Nanobody swaps against a cyclic nucleotide-binding domain

A phenylalanine on a short helix stood out in this site, set among leucines and isoleucines from neighboring helices and strands. The target was a cyclic nucleotide-binding domain-containing protein from Gammaproteobacteria, possibly just one domain of it, and the binder was a nanobody (VHH). All structures were models, and every binding outcome was predicted from them rather than measured.

Target sequence: NIIKTKKPIQKVQTLFKAGHELKSLYAILSGTIKSYTITEQGDEQITGFHLAGDLVGFDAIGTGLHPSFAQALETSMVCEIPFETLDDLSGKMPNMRKQ

Starting nanobody: QVQLVESGGGSVQAGGSLRLSCAASGYTGRLLATAWFRQAPGKGDERVAVIEASTGYTNYADSVKGRFTISQDNAKNTVYLQMNSLKPEDTALYYCASLFMGPSGVAELNWGQGTQVTVSS

Here is the predicted structure of the unmutated complex.
């Protein structure tokens, strides 16, 4: 069992940026998160809208790099789930099984 | 409390197949994601497959790509691992871990005790 940190995210704040390393996954508690890419011409291309109950950032798990930006469209509350902690838990499972 | 129970393990000859199940009970929140891990004797844990519940996105370890398939049945709160073309090196304790969003808005990671898979040549 992991205790997760709740964070308020203000309108227009980003959770992560395209090309940046996967550090955390985010579960949305309230509000709305936009995911998007930026074209060579500098235009945003929306790839999705995410609402309460959605997990954001999971599509980076295969490469380790976020393919898109994630930005709050309104004041939002998220649960940040550090990916390093998820990886560490896999390494800690033998100790828990010995119990 | 959430309980995850794995089933479907056993002994099989190389080249055979098994289907593992990871059934969740005792939780009123939303399933976000599930991963299957394995622990072979003398080795660290390996994350073999993951699935995101809302999108169906999957990712596999290179060691199992093309042979293992993760899937879900959300009506049963169950995630499956179909293991085909099994090799002796797939012998391990297989266990699942699931990430849930609870009614209080706190995400929790839970895992089961595991099911043994033994592949003989």
């Amino acid at each position: 069992n992991i205790i997760k940190t709740k964070k308020p995210i203000q309108k227009v704040q980003t959770l992560f940026k395209a090309g940046h390393e996967l550090k955390s996954l985010y579960a949305i508690l309230s509000g709305t998160i936009k995911s998007y890419t930026i074209t060579e011409q500098g235009d945003e291309q929306i790839t999705g809208f995410h609402l309460a109950g959605d997990l954001v950032g999971f599509d980076a798990i295969g490469t380790g790099l976020h393919p898109s930006f994630a930005q709050a469209l309104e004041t939002s509350m998220v649960c940040e789930i550090p990916f390093e902690t998820l990886d560490d838990l896999s390494g800690k499972m033998p100790n828990m099984r010995k119990q | 409390q959430v309980q995850l129970v794995e089933s479907g393990g056993g002994s099989v000859q190389a080249g055979g197949s098994l289907r593992l199940s990871c059934a969740a009970s005792g939780y009123t929140g939303r399933l976000l994601a599930t991963a299957w891990f394995r622990q072979a004797p003398g080795k660290g844990d390996e994350r073999v497959a993951v699935i995101e519940a809302s999108t169906g996105y999957t990712n596999y370890a290179d060691s199992v790509k093309g042979r293992f398939t993760i899937s879900q049945d959300n009506a049963k709160n169950t995630v499956y691992l179909q293991m085909n073309s099994l090799k002796p090196e797939d012998t391990a304790l297989y266990y699942c871990a699931s990430l849930f969003m609870g009614p209080s808005g706190v995400a929790e990671l839970n895992w089961g005790q595991g099911t043994q898979v033994t592949v003989s040549s």

Residues were numbered sequentially along each chain, not by an antibody scheme. A script chose the swaps, all in the nanobody, and each mutant was built on and compared with the current lead, initially the starting design.

The first mutant combined Leu99Arg and Glu108Asp in CDR3. Leu99 had rested on target Leu55 and Ile81, while Glu108 only grazed target Ile2. The mutant was predicted to associate far less readily than the current lead and was dropped. No reliable complex emerged. A charge among aliphatic side chains was the likelier problem, though the swaps were not tested separately.

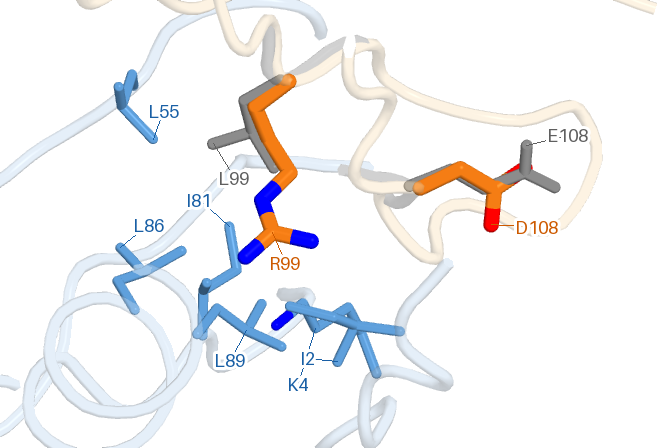
Leu99Arg and Glu108Asp laid onto the earlier pose near target Ile2, Leu55 and Ile81, with old side chains gray, new ones orange and target residues blue. Only one of the repeated predictions is pictured each time, with dashes for its possible hydrogen bonds; the text counts only contacts that most of the models share.

Tyr57Phe removed the hydroxyl from a CDR2 ring that lay against target Phe58 and Asp59. The swap kept predicted binding about steady and was not retained. Phenylalanine touched the same residues, suggesting that the hydroxyl contributed little.

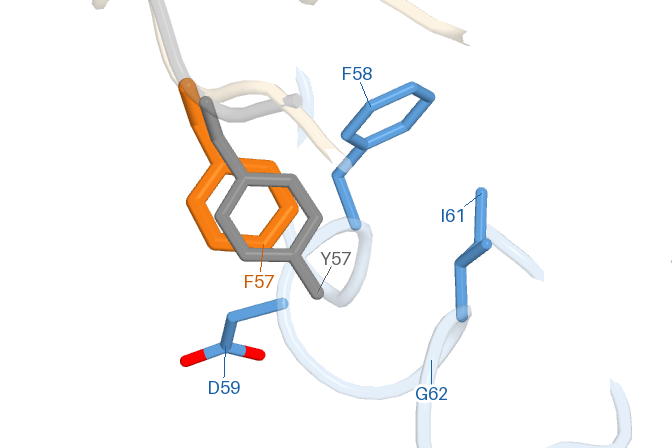
Tyr57Phe with target Phe58, Asp59 and Ile61.

Leu32Gln in CDR1 was paired with Leu99Ile. Both leucines had touched target Leu55, and Leu99 also reached target Ile81. Judged against the current lead, the modeled hold was far looser, and the pair was discarded. The mutant could not be placed with confidence. Either a polar amide or a side chain branching nearer the backbone could have spoiled this hydrophobic cluster.

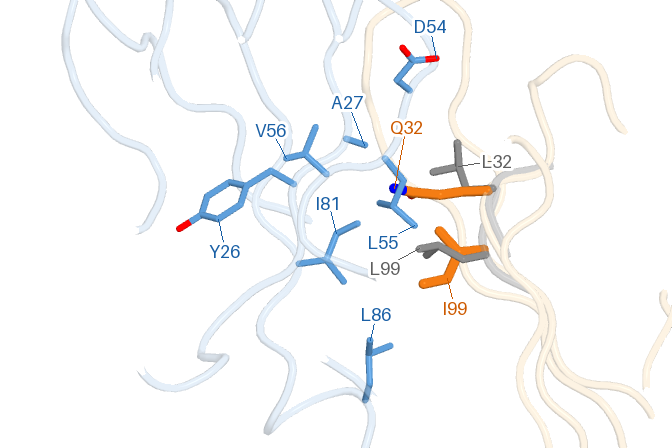
Leu32Gln and Leu99Ile laid onto the earlier pose near target Leu55 and Ile81.

Val50Tyr in CDR2 came with Leu99His. Val50 had met target Phe58 and Ile61, and Leu99 the target's Leu55 and Ile81. Predicted association was far poorer, so the lead stood. The binding arrangement was uncertain. Tyrosine may have been too bulky or histidine too polar, and neither could be blamed alone.

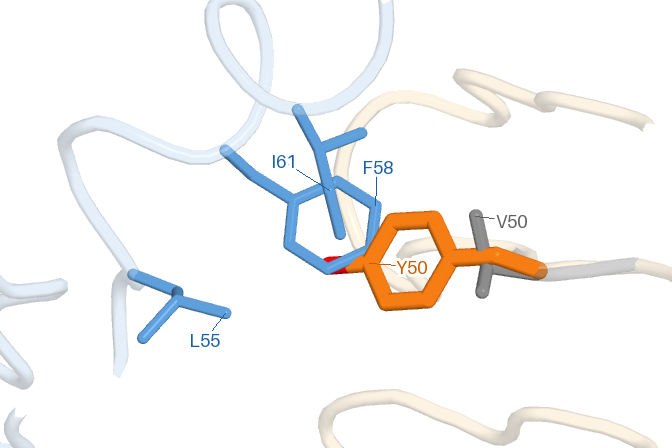
Val50Tyr laid onto the earlier pose beside target Leu55, Phe58 and Ile61.

Gly105Ser added a side chain where CDR3 had just brushed target Lys6, Leu29 and Cys79. Computed binding stayed about level, and glycine was kept. Serine settled against target Leu29, while in the framework Asp45 reached target Gly91 and Tyr95 hydrogen-bonded to the backbone of target Ser90. These additions brought no clear benefit.

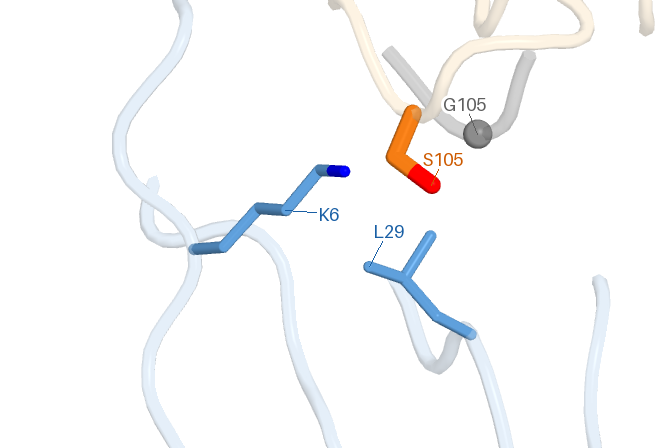
Gly105Ser with target Lys6 and Leu29.

Arg30Tyr in CDR1 was combined with Ala107Leu in CDR3. Arg30 had lain against target Gly53, and Ala107 against target Ile81. The predicted hold was neither firmer nor looser, and neither swap was kept. Tyr30 covered target Ala52 and Gly53, and Leu107 stayed on target Ile81. However, nanobody Leu109 lost its backbone hydrogen bond to target Asn1, so gains and losses may have canceled.

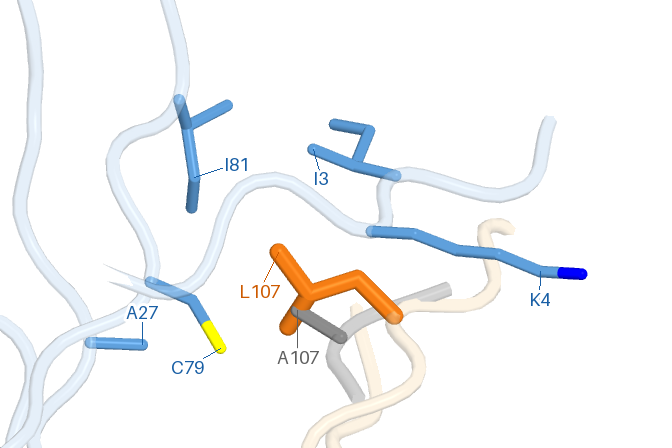
Ala107Leu with target Ile3, Cys79 and Ile81.

Leu32Ile and Glu52Ile changed a CDR1 residue that touched target Leu55 and a CDR2 residue that touched target Phe58. The mutant was expected to associate far less readily and was set aside. Its placement on the target was unreliable. The altered shape at position 32 or the loss of polarity at 52 could have been responsible.

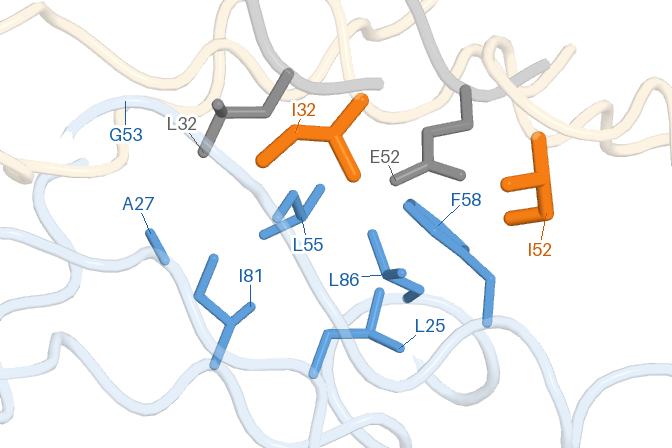
Leu32Ile and Glu52Ile with target Leu55, Phe58 and Ile81.

Ala107Val enlarged the CDR3 methyl group that had touched target Ile81. The swap raised predicted binding, and this mutant became the current lead. Valine nestled against target Ile3 and Cys79, and its backbone hydrogen-bonded to that of Ile3. A compact branched side chain probably filled the space between these target strands while holding the loop extended.

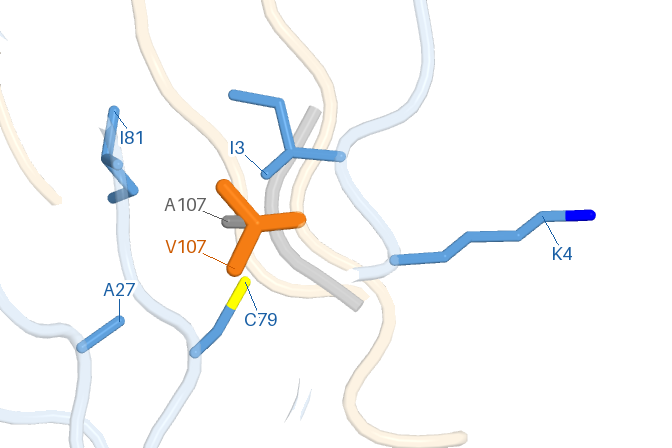
Ala107Val with target Ile3, Cys79 and Ile81.

Glu52Asn shortened and neutralized a CDR2 side chain that, in the new lead, rested on target Leu55 and Phe58. The modeled hold was firmer, and the swap was carried forward. Asn52 hydrogen-bonded to the backbone of target Leu55 and stayed against Phe58, while nanobody Ser54 gained contact with target Asp54. A neutral amide likely suited this spot because it could pair with the backbone without partly burying a charge.

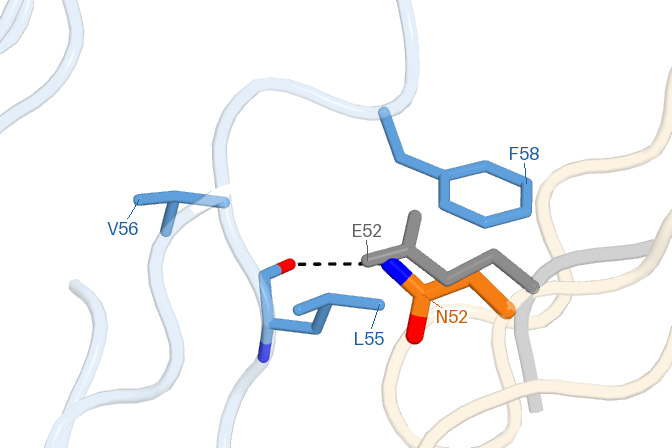
Glu52Asn with target Leu55, Val56 and Phe58.

Met101His replaced a CDR3 side chain that had stretched over target Leu29 and Gly53. The mutant was predicted to associate far less readily and was rejected. No dependable complex was obtained. A rigid, polar ring probably could not follow this nonpolar surface as methionine did.

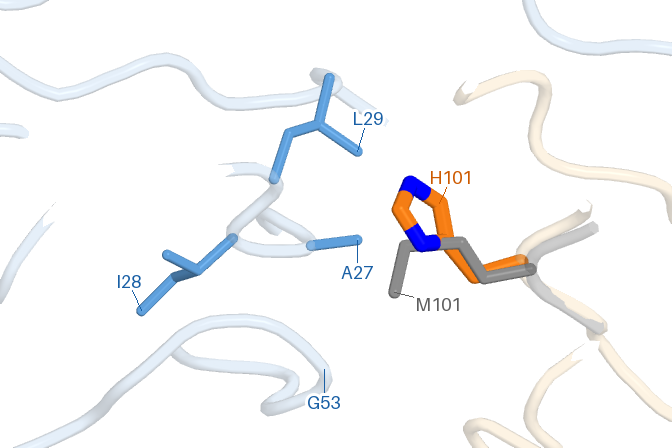
Met101His laid onto the earlier pose near target Ala27, Ile28, Leu29 and Gly53.

Leu109His altered the CDR3 residue whose backbone hydrogen-bonded to that of target Asn1. It sharply lowered predicted binding, and leucine stayed. The pose was too uncertain to read. Histidine has the same backbone, so the side chain was the likely cause, particularly as Leu109 had touched target Leu86 and Leu89 in the starting design.

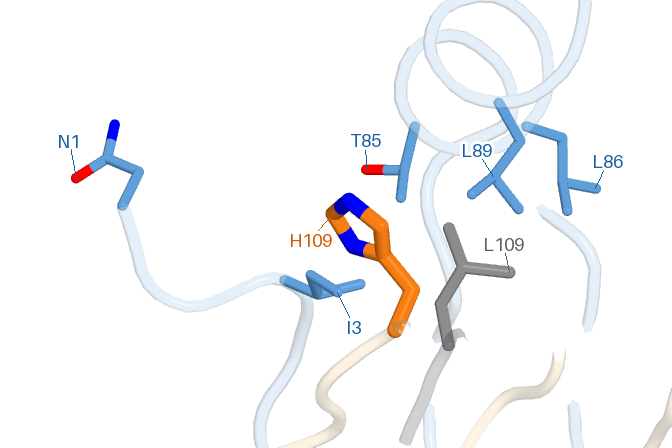
Leu109His with target Asn1, Ile3, Leu86 and Leu89.

Met101Gln returned to the methionine lying over target Leu29 and Gly53. Against the current lead, the computed hold was looser, and the swap was not kept. Glutamine only skimmed target Ala27, Ile28, Leu29 and Gly53. Since it resembles methionine in length and flexibility, the result pointed to a need for hydrophobicity here.

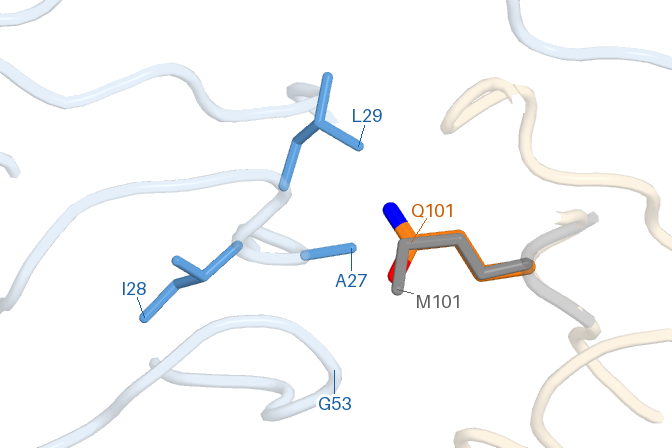
Met101Gln with target Ala27, Ile28, Leu29 and Gly53.

Val107Thr exchanged a methyl for a hydroxyl where valine touched target Ile3, Cys79 and Ile81. Association was predicted to be far poorer, so valine remained. The backbone bond to target Ile3 survived, but the side-chain packing vanished, and nanobody Val50 lost touch with target Ile61. The shapes being nearly identical, this niche apparently needed a nonpolar occupant.

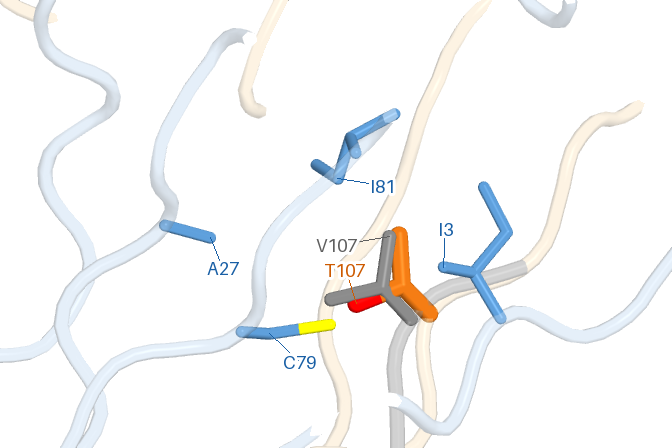
Val107Thr with target Ile3, Ala27, Cys79 and Ile81.

Val50Ile and Tyr57Ser were made together in CDR2. Val50 had contacted target Phe58 and Ile61, and Tyr57 the target's Phe58 and Asp59. The pair raised predicted binding and became part of the current lead. Ile50 kept valine's partners, while Ser57 retained only target Phe58. In the framework, Phe37 reached target Leu89 and Arg47 hydrogen-bonded to the backbone of target Leu86, although Ala33 in CDR1 left target Phe58. The nanobody may have seated more snugly against the helices, but neither swap could be credited alone.

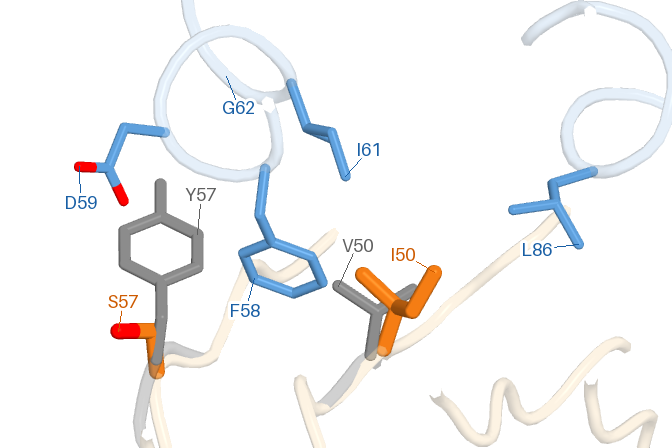
Val50Ile and Tyr57Ser with target Phe58, Asp59 and Ile61.

Arg30Trp in CDR1 accompanied Gly102Phe in CDR3. By then Arg30 lay against target Gly53, hydrogen-bonded to its backbone and formed a salt bridge with target Asp54, whereas Gly102 had no consistent contact. The predicted hold was firmer, and both swaps were adopted. Trp30 spread across target Leu29, Ala52 and Gly53, Phe102 merely grazed target Leu29, and nanobody Met101 gained contact with target Ala27. A broad ring over small residues may have outweighed the lost polar bonds, though tryptophan was not tested alone.

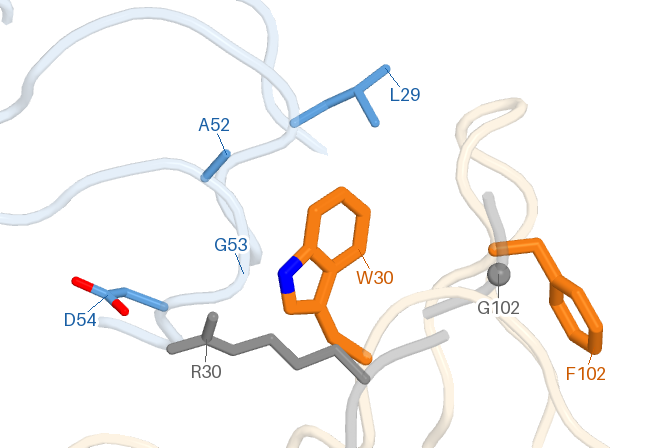
Arg30Trp and Gly102Phe with target Leu29, Ala52, Gly53 and Asp54.

Asn52Arg and Ser54Gly both fell in CDR2. Asn52 had bonded to the backbone of target Leu55 and touched both it and Phe58, while Ser54 leaned on target Asp54. The mutant was expected to associate far less readily and was dropped. The pose shifted, Arg52 kept only target Phe58, Gly54 scarcely reached target Asp54, and framework Phe37 left target Leu86 and Leu89. Arginine was perhaps too long to replace the amide's bond, though a looser loop from glycine could also have contributed.

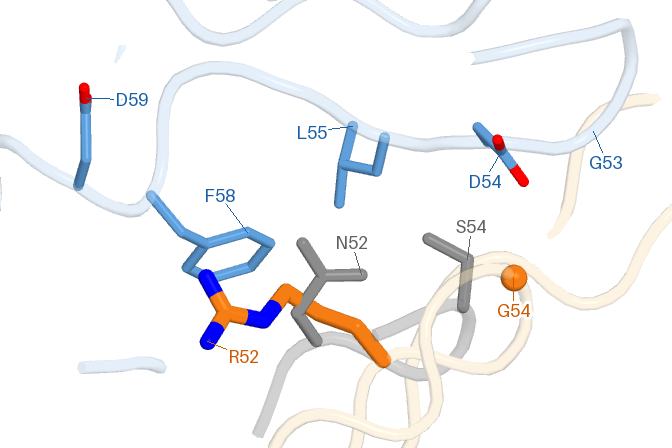
Asn52Arg and Ser54Gly with target Asp54, Leu55 and Phe58.

Ser57Asp put a charge on the CDR2 residue touching target Phe58. Modeled binding held about steady, and serine was retained. Aspartate kept that contact, while framework Phe37 and Tyr95 slipped off target Leu86 and Leu89, respectively. Position 57 seemed tolerant, perhaps because it was partly exposed to solvent.

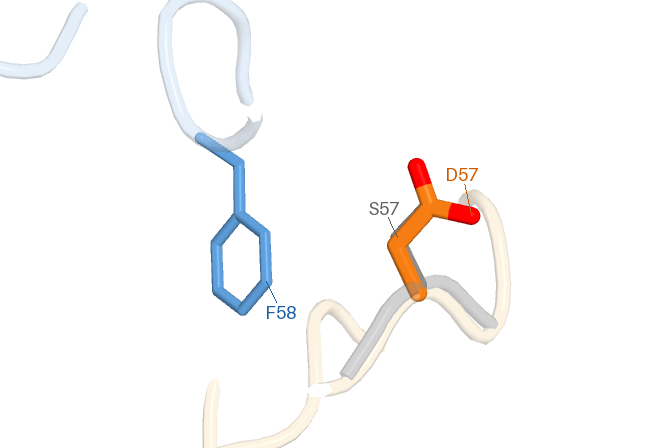
Ser57Asp with target Phe58.

Met101Asp was paired with Pro103Ile in CDR3. Met101 had covered target Ala27, Ile28 and Leu29, and Pro103 had lightly touched Leu29. The computed hold was far looser, leaving the lead unchanged. Asp101 made only glancing contact, Ile103 made none consistently, and nanobody Trp30 lost target Ala52. This fit the other polar replacements of Met101, although removing proline may also have unsettled the loop.

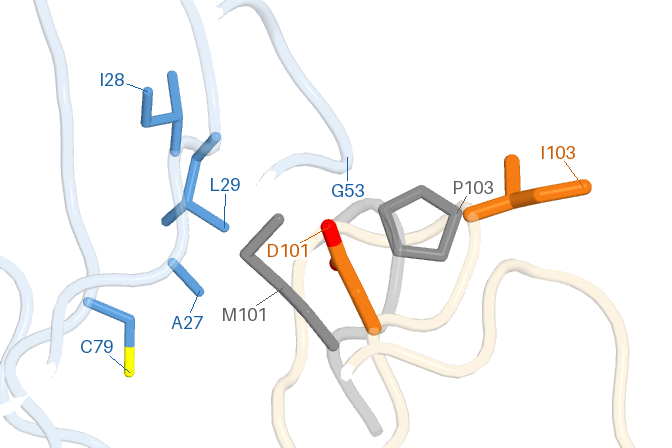
Met101Asp and Pro103Ile with target Ala27, Ile28, Leu29 and Gly53.

Val106Asp changed a CDR3 residue resting on target Ile2. The mutant was predicted to associate about as readily as the current lead and was not adopted. Aspartate still touched target Ile2, though framework Tyr95 lost target Leu89. Neighboring side chains in an extended chain point opposite ways, which may explain why position 106 accepted polarity when 107 did not.

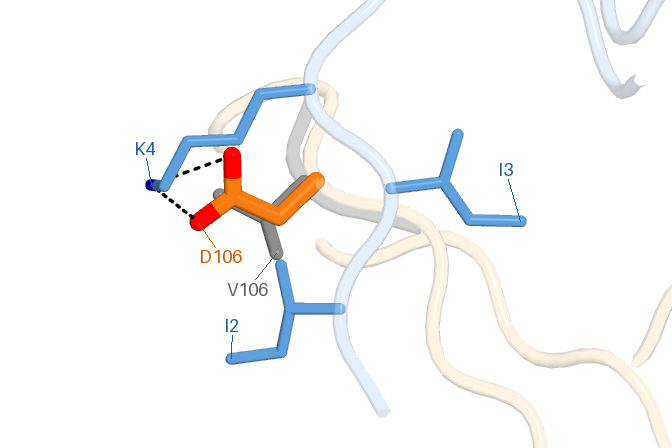
Val106Asp with target Ile2, Ile3 and Lys4.

The best design overall carried Arg30Trp, Val50Ile, Glu52Asn, Tyr57Ser, Gly102Phe and Ala107Val. It was predicted to bind far better than the starting nanobody, with a confidently modeled interface.

Final nanobody: QVQLVESGGGSVQAGGSLRLSCAASGYTGWLLATAWFRQAPGKGDERVAIINASTGSTNYADSVKGRFTISQDNAKNTVYLQMNSLKPEDTALYYCASLFMFPSGVVELNWGQGTQVTVSS

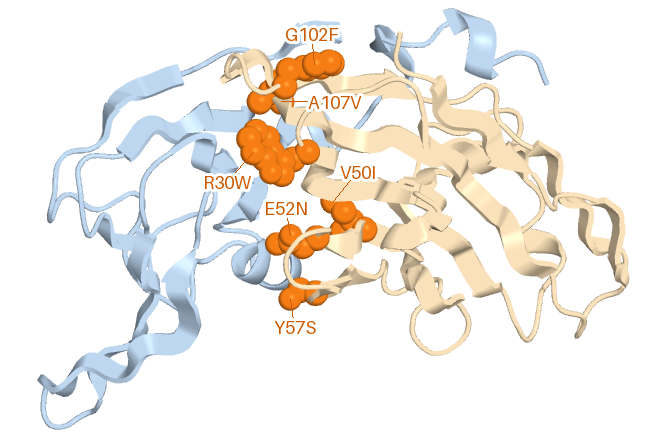
The whole final complex, with the target pale blue, the nanobody pale orange and side chains that differ from the start as orange spheres.

The predictions favored a largely hydrophobic binder surface secured by hydrogen bonds to the target's backbone. In CDR3, that meant valine at 107 against target Cys79 and Ile81, methionine at 101 over target Ala27 to Leu29, and leucine at 109, with the backbones of 107 and 109 paired to target Ile3 and Asn1. Around target Leu55 and Phe58, they favored a short neutral amide at 52 and an aliphatic residue at 50. Leu32 and Leu99 looked worth preserving, although they were only changed in pairs, and Trp30 was part of a favorable pair. Framework Phe37, Arg47, Tyr95 and Trp111 covered the target from Leu86 to Met96, including a salt bridge from Arg47 to target Asp87, but were never varied.

Nanobody positions 57, 105 and 106 accepted the swaps tried there with little predicted effect. The changes the models most clearly disfavored were polar side chains at 101, 107 and 109, even close mimics in shape such as glutamine for methionine or threonine for valine.